Interviewer: The starting design is a nanobody against a pentatricopeptide repeat-containing protein from flowering plants, possibly a single domain of it.

The target sequence is: MDYHLNKGDMKSVVYCVDRGMKKGKSHARIWLPPPNVVKSIMQYFEDKKDVNGAEKFIEVLKTVQPELPTEVFEALIRTYAASGKTSPGMRLRLKMENATVNEATEKLLDQVCAE

The starting nanobody is: QVQLQESGGGLVQAGGSLRLSCAASGGTSDIYIMAWFRQAPGKAREFAAGIEWDSGSTDYEDSVKGRFTISRDNAKNTMYLQMNSLKPEDTAVYYCAAGEPYGYVILEIPAMYDYWGKGTQVTVSS

Predicted starting complex, target first:
């Protein structure tokens, strides 16, 4: 199975890194961060209004999780809104991710999806 | 089970220096990041300085850059914070934190750290 990805640093580390044998459980935590850590990282990017950082982290996270929690996309949408940046394809993206965001986040989508 | 012991806090006049130490014991082979966080009275806890243990890579909060230096002694499993040119606004309880790295490491985030010390008081008088 080929796990090569353009931005697959975390997936490469999860799949190929020998450090898990050296440290045991510590590398398992690196490869599949718990929900509270994911939330903290997304909040960090939202606080910094850093859309590029948030998107890069989501890319890496998808290499180890086939489905992301809806809360990740809610935080991403809030980050776009806070930064003033837009992602016109976001509604389609939510459909492809099977993510049904909460009502507060839905109200941001007209702004975030603007051309 | 990792335990962290801070030392080196105290009272110092503005412009002075202090050196904090954080000794790690118990299960320390699992520690790959360490940091100092601080909490002033009535304020939220904030990141001051952090270090990735193997690489020696460091990060600092903007308000302490150039004045604080984080370092490590791998043989003693001890992290240090050299604090120079101290200001009254540096007055806080300083907490040592340690954790295992995730594949995506942000030293500023408290959730990166599994273990926390009890804190050491630093008081900078005018």
């Amino acid at each position: 199975m080929d796990y090569h990805l353009n931005k697959g640093d975390m997936k490469s580390v999860v799949y190929c890194v020998d450090r898990g044998m050296k440290k045991g459980k510590s590398h398992a935590r690196i490869w599949l961060p718990p929900p509270n850590v994911v939330k903290s990282i997304m909040q960090y990017f939202e606080d910094k209004k850093d859309v590029n950082g948030a998107e890069k982290f989501i890319e890496v996270l998808k290499t180890v999780q086939p489905e992301l929690p809806t809360e990740v996309f809610e935080a991403l949408i809030r980050t776009y809104a806070a930064s003033g940046k837009t992602s016109p394809g976001m509604r389609l993206r939510l459909k492809m991710e099977n993510a049904t965001v909460n009502e507060a986040t839905e109200k941001l989508l007209d702004q975030v999806c603007a051309e | 089970q990792v335990q962290l012991q801070e030392s080196g806090g105290g009272l110092v006049q503005a412009g002075g220096s202090l050196r904090l130490s954080c000794a790690a014991s118990g299960g320390t082979s699992d520690i790959y990041i360490m940091a100092w966080f601080r909490q002033a009275p009535g304020k939220a806890r904030e990141f001051a300085a952090g270090i990735e243990w193997d690489s020696g890579s460091t990060d600092y909060e903007d308000s302490v850059k150039g004045r604080f230096t984080i370092s490590r002694d791998n043989a003693k499993n001890t992290m240090y914070l050299q604090m120079n040119s101290l200001k009254p606004e540096d007055t806080a309880v300083y907490y040592c934190a340690a954790g295992e790295p995730y594949g995506y490491v942000i030293l500023e985030i408290p959730a990166m750290y599994d273990y926390w010390g009890k804190g050491t008081q630093v008081t900078v008088s005018s």

How does it sit?

Designer: It has no reliably predicted position on the target. All the structures and binding outcomes here come from computation, not measurement. Numbering is sequential along each chain, with no antibody scheme.

Interviewer: The first trial makes Y104F and D114K, both in CDR3. What happens?

Designer: Predicted binding is improved, and this becomes the incumbent, the design to beat. The binder's Phe104 settles against the target's Phe45, Phe57 and Val60, a hydrophobic helical patch that should suit a phenyl ring. Lys114 makes no lasting contact, but the mutations arrive together, so neither can take sole credit.

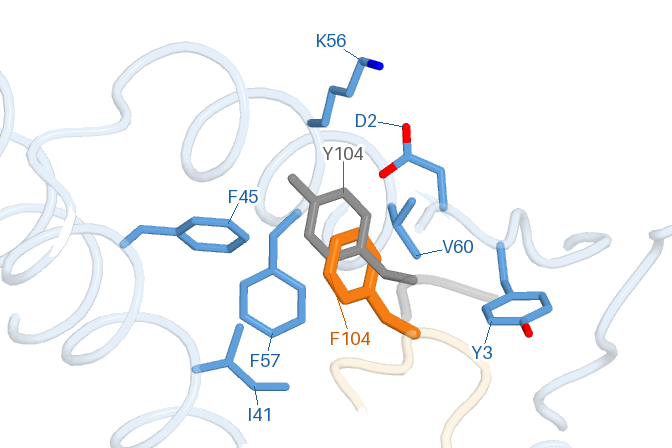
Y104F near target Phe45, Phe57 and Val60, with the old side chain gray, the new one orange and target residues blue. Each close-up shows one of several predicted models, with close polar atoms joined by dashes; the text counts only contacts that most of the models share.

Interviewer: What about L107F, also in CDR3?

Designer: Predicted binding is unchanged, so the incumbent stays. Neither side chain engages the target steadily. The pose shifts, and the binder's Glu52 gains a hydrogen bond and packing with target Tyr15, plus a salt bridge to Arg19. Meanwhile binder Phe104, Ile109 and Met112 lose target Phe45, Ser40 and Ile41 respectively. The gains and losses may cancel.

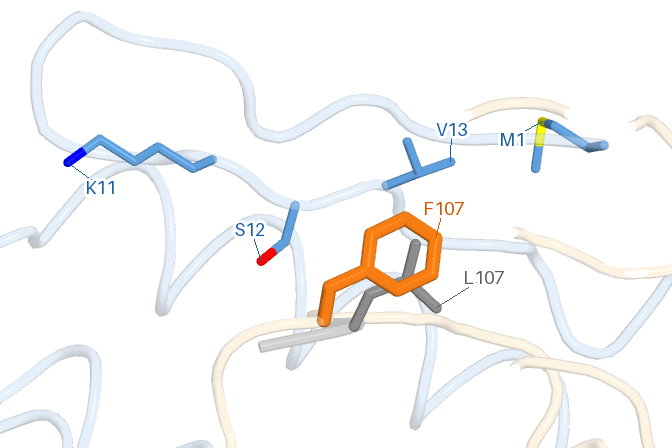
L107F with target Lys11, Ser12 and Val13.

Interviewer: And E100Y with G103P, in the same loop?

Designer: Predicted binding is stronger, and both are kept. The binder's Glu100 has no stable partner, and Gly103 only grazes target Val17. In the shifted pose, Tyr100 lies against target Trp31 and Pro103 against target Pro33. Both new rings offer nonpolar surface to this target loop, so either could be helping.

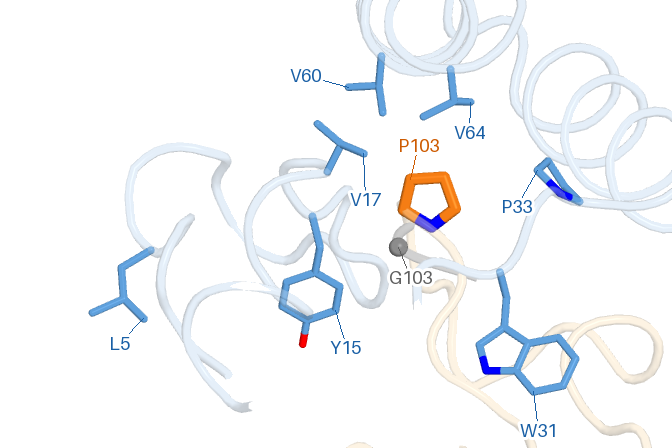
G103P with target Val17, Trp31 and Pro33.

Interviewer: What does P103I do to that?

Designer: Predicted binding is improved again, giving a new incumbent. Where proline touches only the target's Pro33, isoleucine also reaches Ile30, Val60 and Val64, and its backbone hydrogen-bonds to that of target Trp31. The branched side chain probably fills the space between loop and helix better. Unlike proline, it also has a backbone NH to donate.

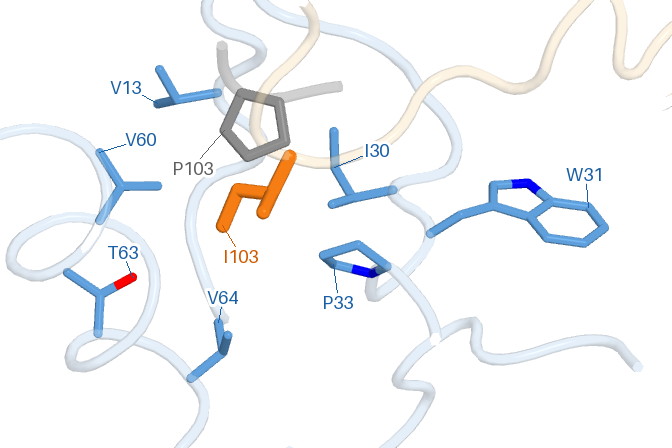
P103I among target Ile30, Trp31, Pro33, Val60 and Val64.

Interviewer: How does S55D in CDR2 fare, together with F104Y?

Designer: Predicted binding is essentially unchanged, and neither is adopted. Binder position 55 has no regular contact as serine or aspartate. The incumbent's Phe104 now touches target Ile41, Phe45, Lys56, Phe57 and Val60. Tyrosine, in a shifted pose, gives up Ile41 and Lys56 but holds the rest, so the extra hydroxyl seems tolerable.

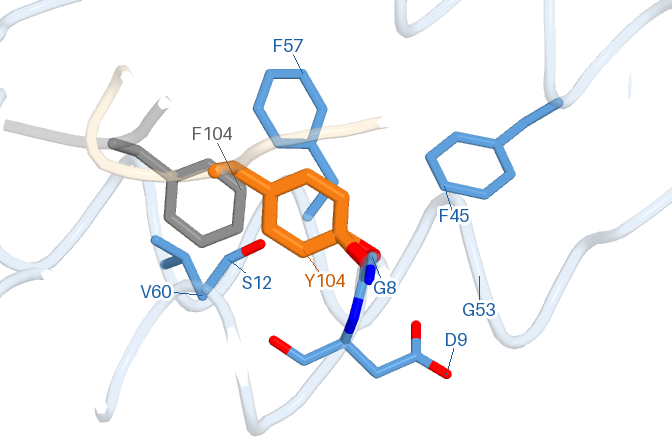
F104Y with target Phe45, Phe57 and Val60.

Interviewer: Suppose Y32L in CDR1 is paired with F104W.

Designer: Predicted binding is much weaker, so the incumbent stands. Binder position 32 has no steady partner either way. The pose moves, and Trp104 keeps the phenylalanine's contacts except target Ile41. The larger indole may fit awkwardly, but that modest change hardly explains such a drop, and this trial cannot separate the mutations.

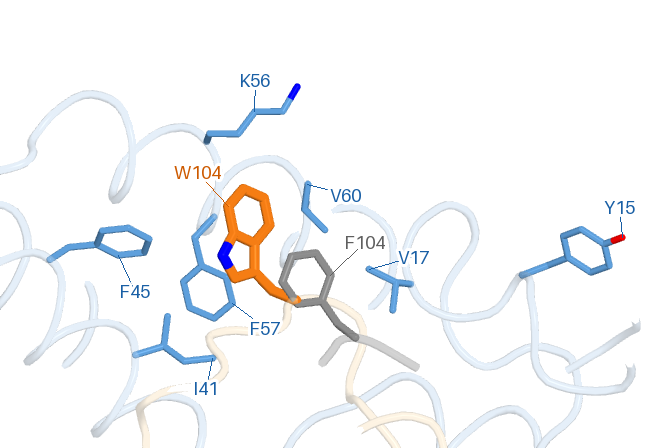
F104W with target Ile41, Phe45, Lys56, Phe57 and Val60.

Interviewer: What comes of D54L in CDR2 with I109T in CDR3?

Designer: Predicted binding is sharply reduced, and both are dropped. Binder position 54 makes no consistent contact before or after. Ile109 rests on the target's Ser40, Ile41 and Tyr44, along one helix, whereas threonine only brushes Ser40 and Tyr44 as the pose shifts. A smaller, more polar side chain plausibly covers that face poorly, though D54L may contribute.

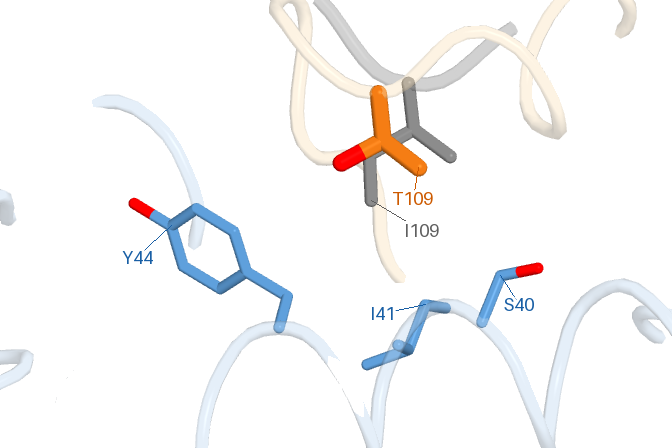
I109T beside target Ser40, Ile41 and Tyr44.

Interviewer: And Y32L by itself?

Designer: Predicted binding is about the same, so it isn't kept. The pose shifts and the binder's Leu32 meets target Arg19, where tyrosine has no firm contact, with no evident benefit. This suggests that the earlier loss comes from F104W, alone or in combination with Y32L.

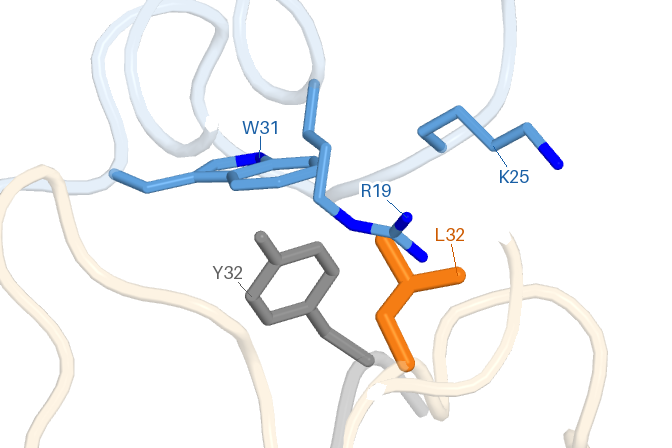
Y32L with target Arg19, Lys25 and Trp31, the old binder laid onto the new pose.

Interviewer: Back in CDR3, what about L107E with E108G?

Designer: Predicted binding is far weaker, and the incumbent remains. The variant has no dependable pose. In the incumbent, Leu107 has no steady contact, while Glu108 both hydrogen-bonds to target Tyr44 and lies against it. Glycine removes that side chain and may loosen the loop, but the new charge at 107 could also matter.

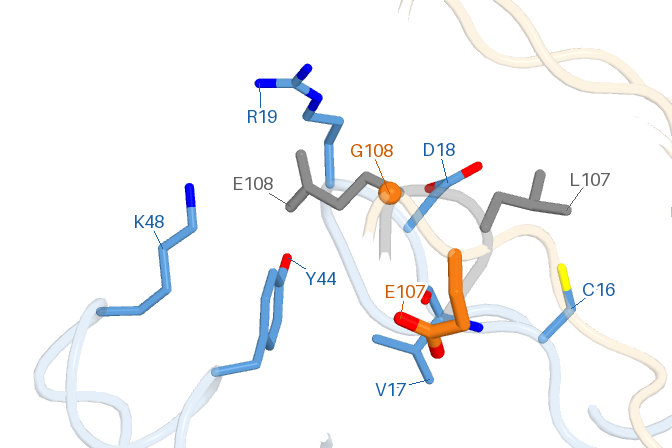
L107E and E108G with target Arg19, Tyr44 and Lys48, the variant laid onto the earlier design's pose.

Interviewer: How does M112V, further along CDR3, compare?

Designer: Predicted binding is reduced, so methionine stays. The binder's Met112 reaches target Ile41, while valine, in an altered pose, merely skims Val37. Both are hydrophobic, so the likely difference is the reach of methionine's long, flexible chain.

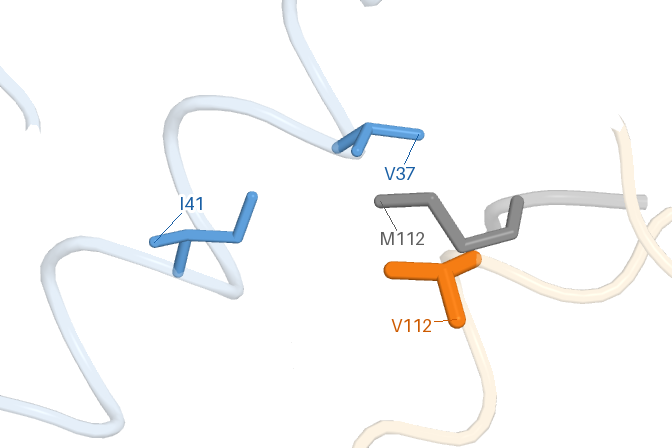
M112V with target Val37 and Ile41.

Interviewer: What happens with P101W, in CDR3?

Designer: It leaves predicted binding unchanged and isn't carried forward. The binder's Pro101 sits against target Trp31, with a hydrogen bond between their backbones. Tryptophan keeps the bond but leans on target Arg19, Ala28 and Ile30 instead, and the shifted pose brings binder Tyr32 onto Ala28. The added contacts bring no apparent gain.

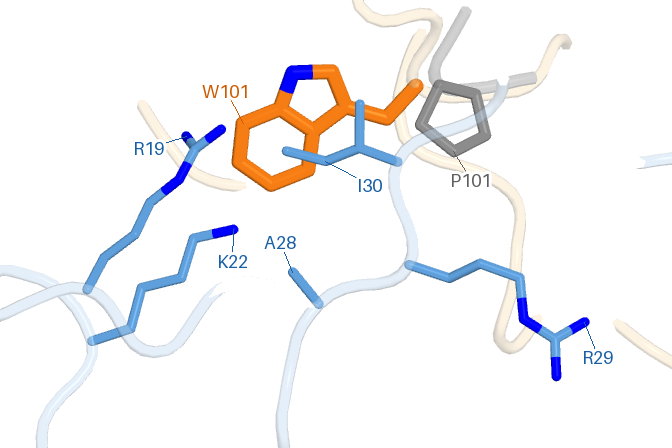
P101W with target Arg19, Ala28 and Ile30, the old binder laid onto the new pose.

Interviewer: And D30E in CDR1, combined with F104Y?

Designer: Again predicted binding is unchanged, as is the incumbent. The binder's Asp30 forms a salt bridge with target Arg29 and touches Trp31. The longer glutamate makes only glancing contact with Arg29, though binder Pro101 picks up that arginine as the pose moves. Tyr104 again holds target Phe45, Phe57 and Val60. The salt bridge looks dispensable in this setting.

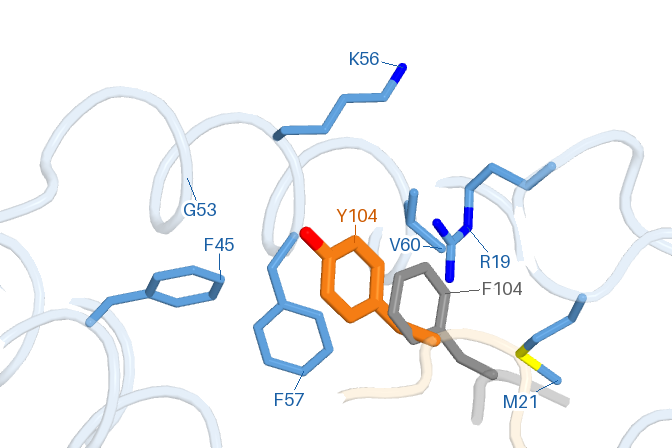
F104Y with target Phe45, Lys56, Phe57 and Val60.

Interviewer: What about the CDR3 pair Y102M and A111I?

Designer: Predicted binding is greatly reduced, and neither is retained. The binder's Tyr102 spans the target's Trp31, Leu32, Pro33, Pro34 and Val37, while methionine keeps only Trp31. Position 111 touches Val37 as alanine or isoleucine. The pose shifts, costing binder Ile103 its backbone bond to Trp31 and Ile109 its contact with target Ser40. The broad ring probably supports this arrangement, although the bulkier Ile111 might also displace it.

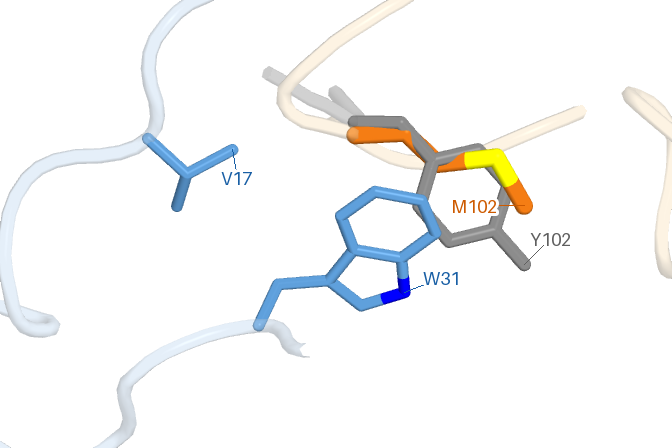
Y102M with target Val17 and Trp31, the old binder laid onto the new pose.

Interviewer: How do Y100M and F104L do?

Designer: With those, predicted binding is much weaker, so the incumbent holds. The binder's Met100 still meets target Trp31, as tyrosine does. Leu104, in a shifted pose, retains only target Phe57 from the phenylalanine's patch. That hints that leucine is too small here, but the ring lost at 100 may count too.

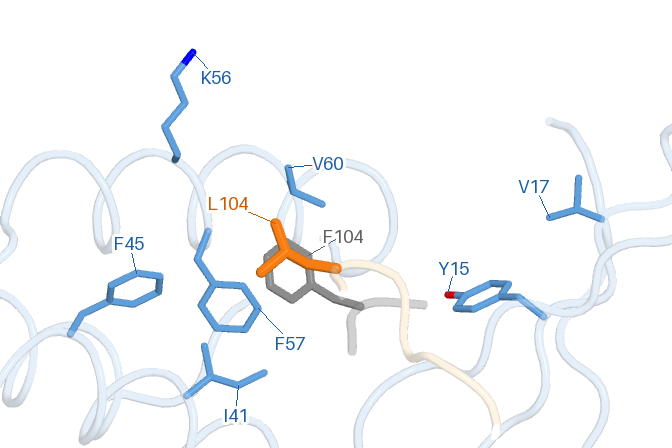
F104L with target Ile41, Phe45, Phe57 and Val60.

Interviewer: And P101A with V105Y, both in CDR3?

Designer: Predicted binding is stronger, making this the incumbent. The binder's Ala101 loses proline's packing against target Trp31 but preserves the backbone bond. Val105 grazes target Tyr15 and Val17, and Tyr105 only grazes Ser12. Those contacts don't explain the gain. The pose shifts and binder Phe104 adds target Val13, so the benefit may be indirect, from either mutation or both.

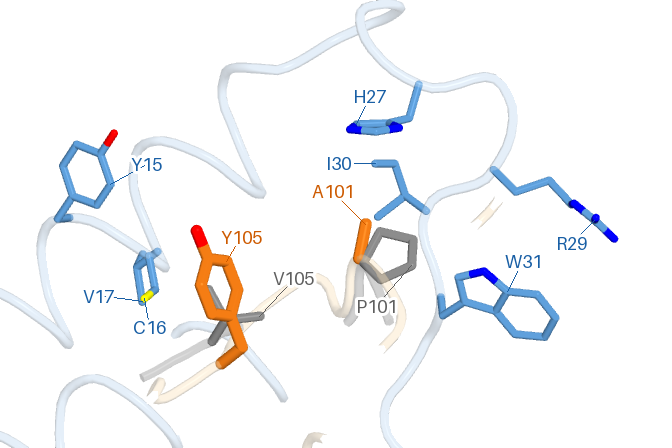
P101A and V105Y with target Tyr15, Val17, Ile30 and Trp31.

Interviewer: Which design is best overall?

Designer: That one, carrying E100Y, P101A, G103I, Y104F, V105Y and D114K relative to the start. Its predicted binding is far stronger, and its interface is confidently modelled.

The final sequence is: QVQLQESGGGLVQAGGSLRLSCAASGGTSDIYIMAWFRQAPGKAREFAAGIEWDSGSTDYEDSVKGRFTISRDNAKNTMYLQMNSLKPEDTAVYYCAAGYAYIFYILEIPAMYKYWGKGTQVTVSS

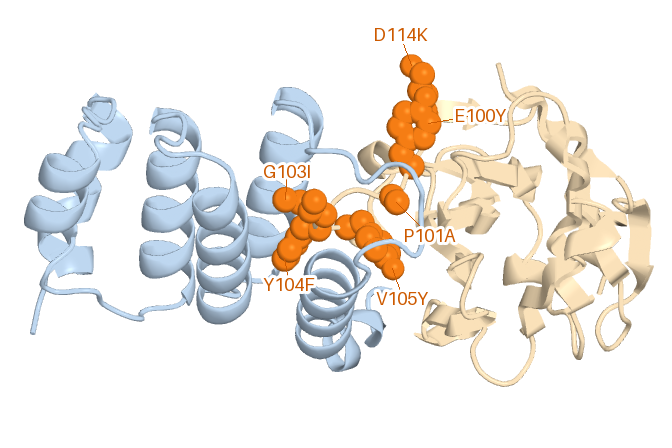
The final complex, with the target pale blue, the binder pale orange and side chains that differ from the start as orange spheres.

Interviewer: So what does this target want from a binder?

Designer: The predictions favor a largely hydrophobic CDR3 covering the target's Arg29 to Pro34 loop and the neighboring helices. Along that loop, they favor tyrosines at binder positions 100 and 102 and a branched isoleucine at 103. The backbones of 101 and 103 bond to target Trp31, and the side chain at 101 can vary.

On the helices, they favor a six-membered aromatic ring at binder position 104, against target Phe45, Phe57 and Val60. Binder Ile106, Ile109 and a long Met112 together cover target Val13, Val37, Ile41 and Tyr44, while binder Glu108 hydrogen-bonds to Tyr44. Outside CDR3, binder Asp30 and Glu52 pair with target Arg29 and Arg19, and binder Asp59 hydrogen-bonds to target Ser12, though none is shown to be essential.

The predictions argue against shortening 112 to valine. Less certainly, since these come paired with other mutations, they disfavor tryptophan or leucine at 104, methionine at 102, threonine at 109 and glycine at 108.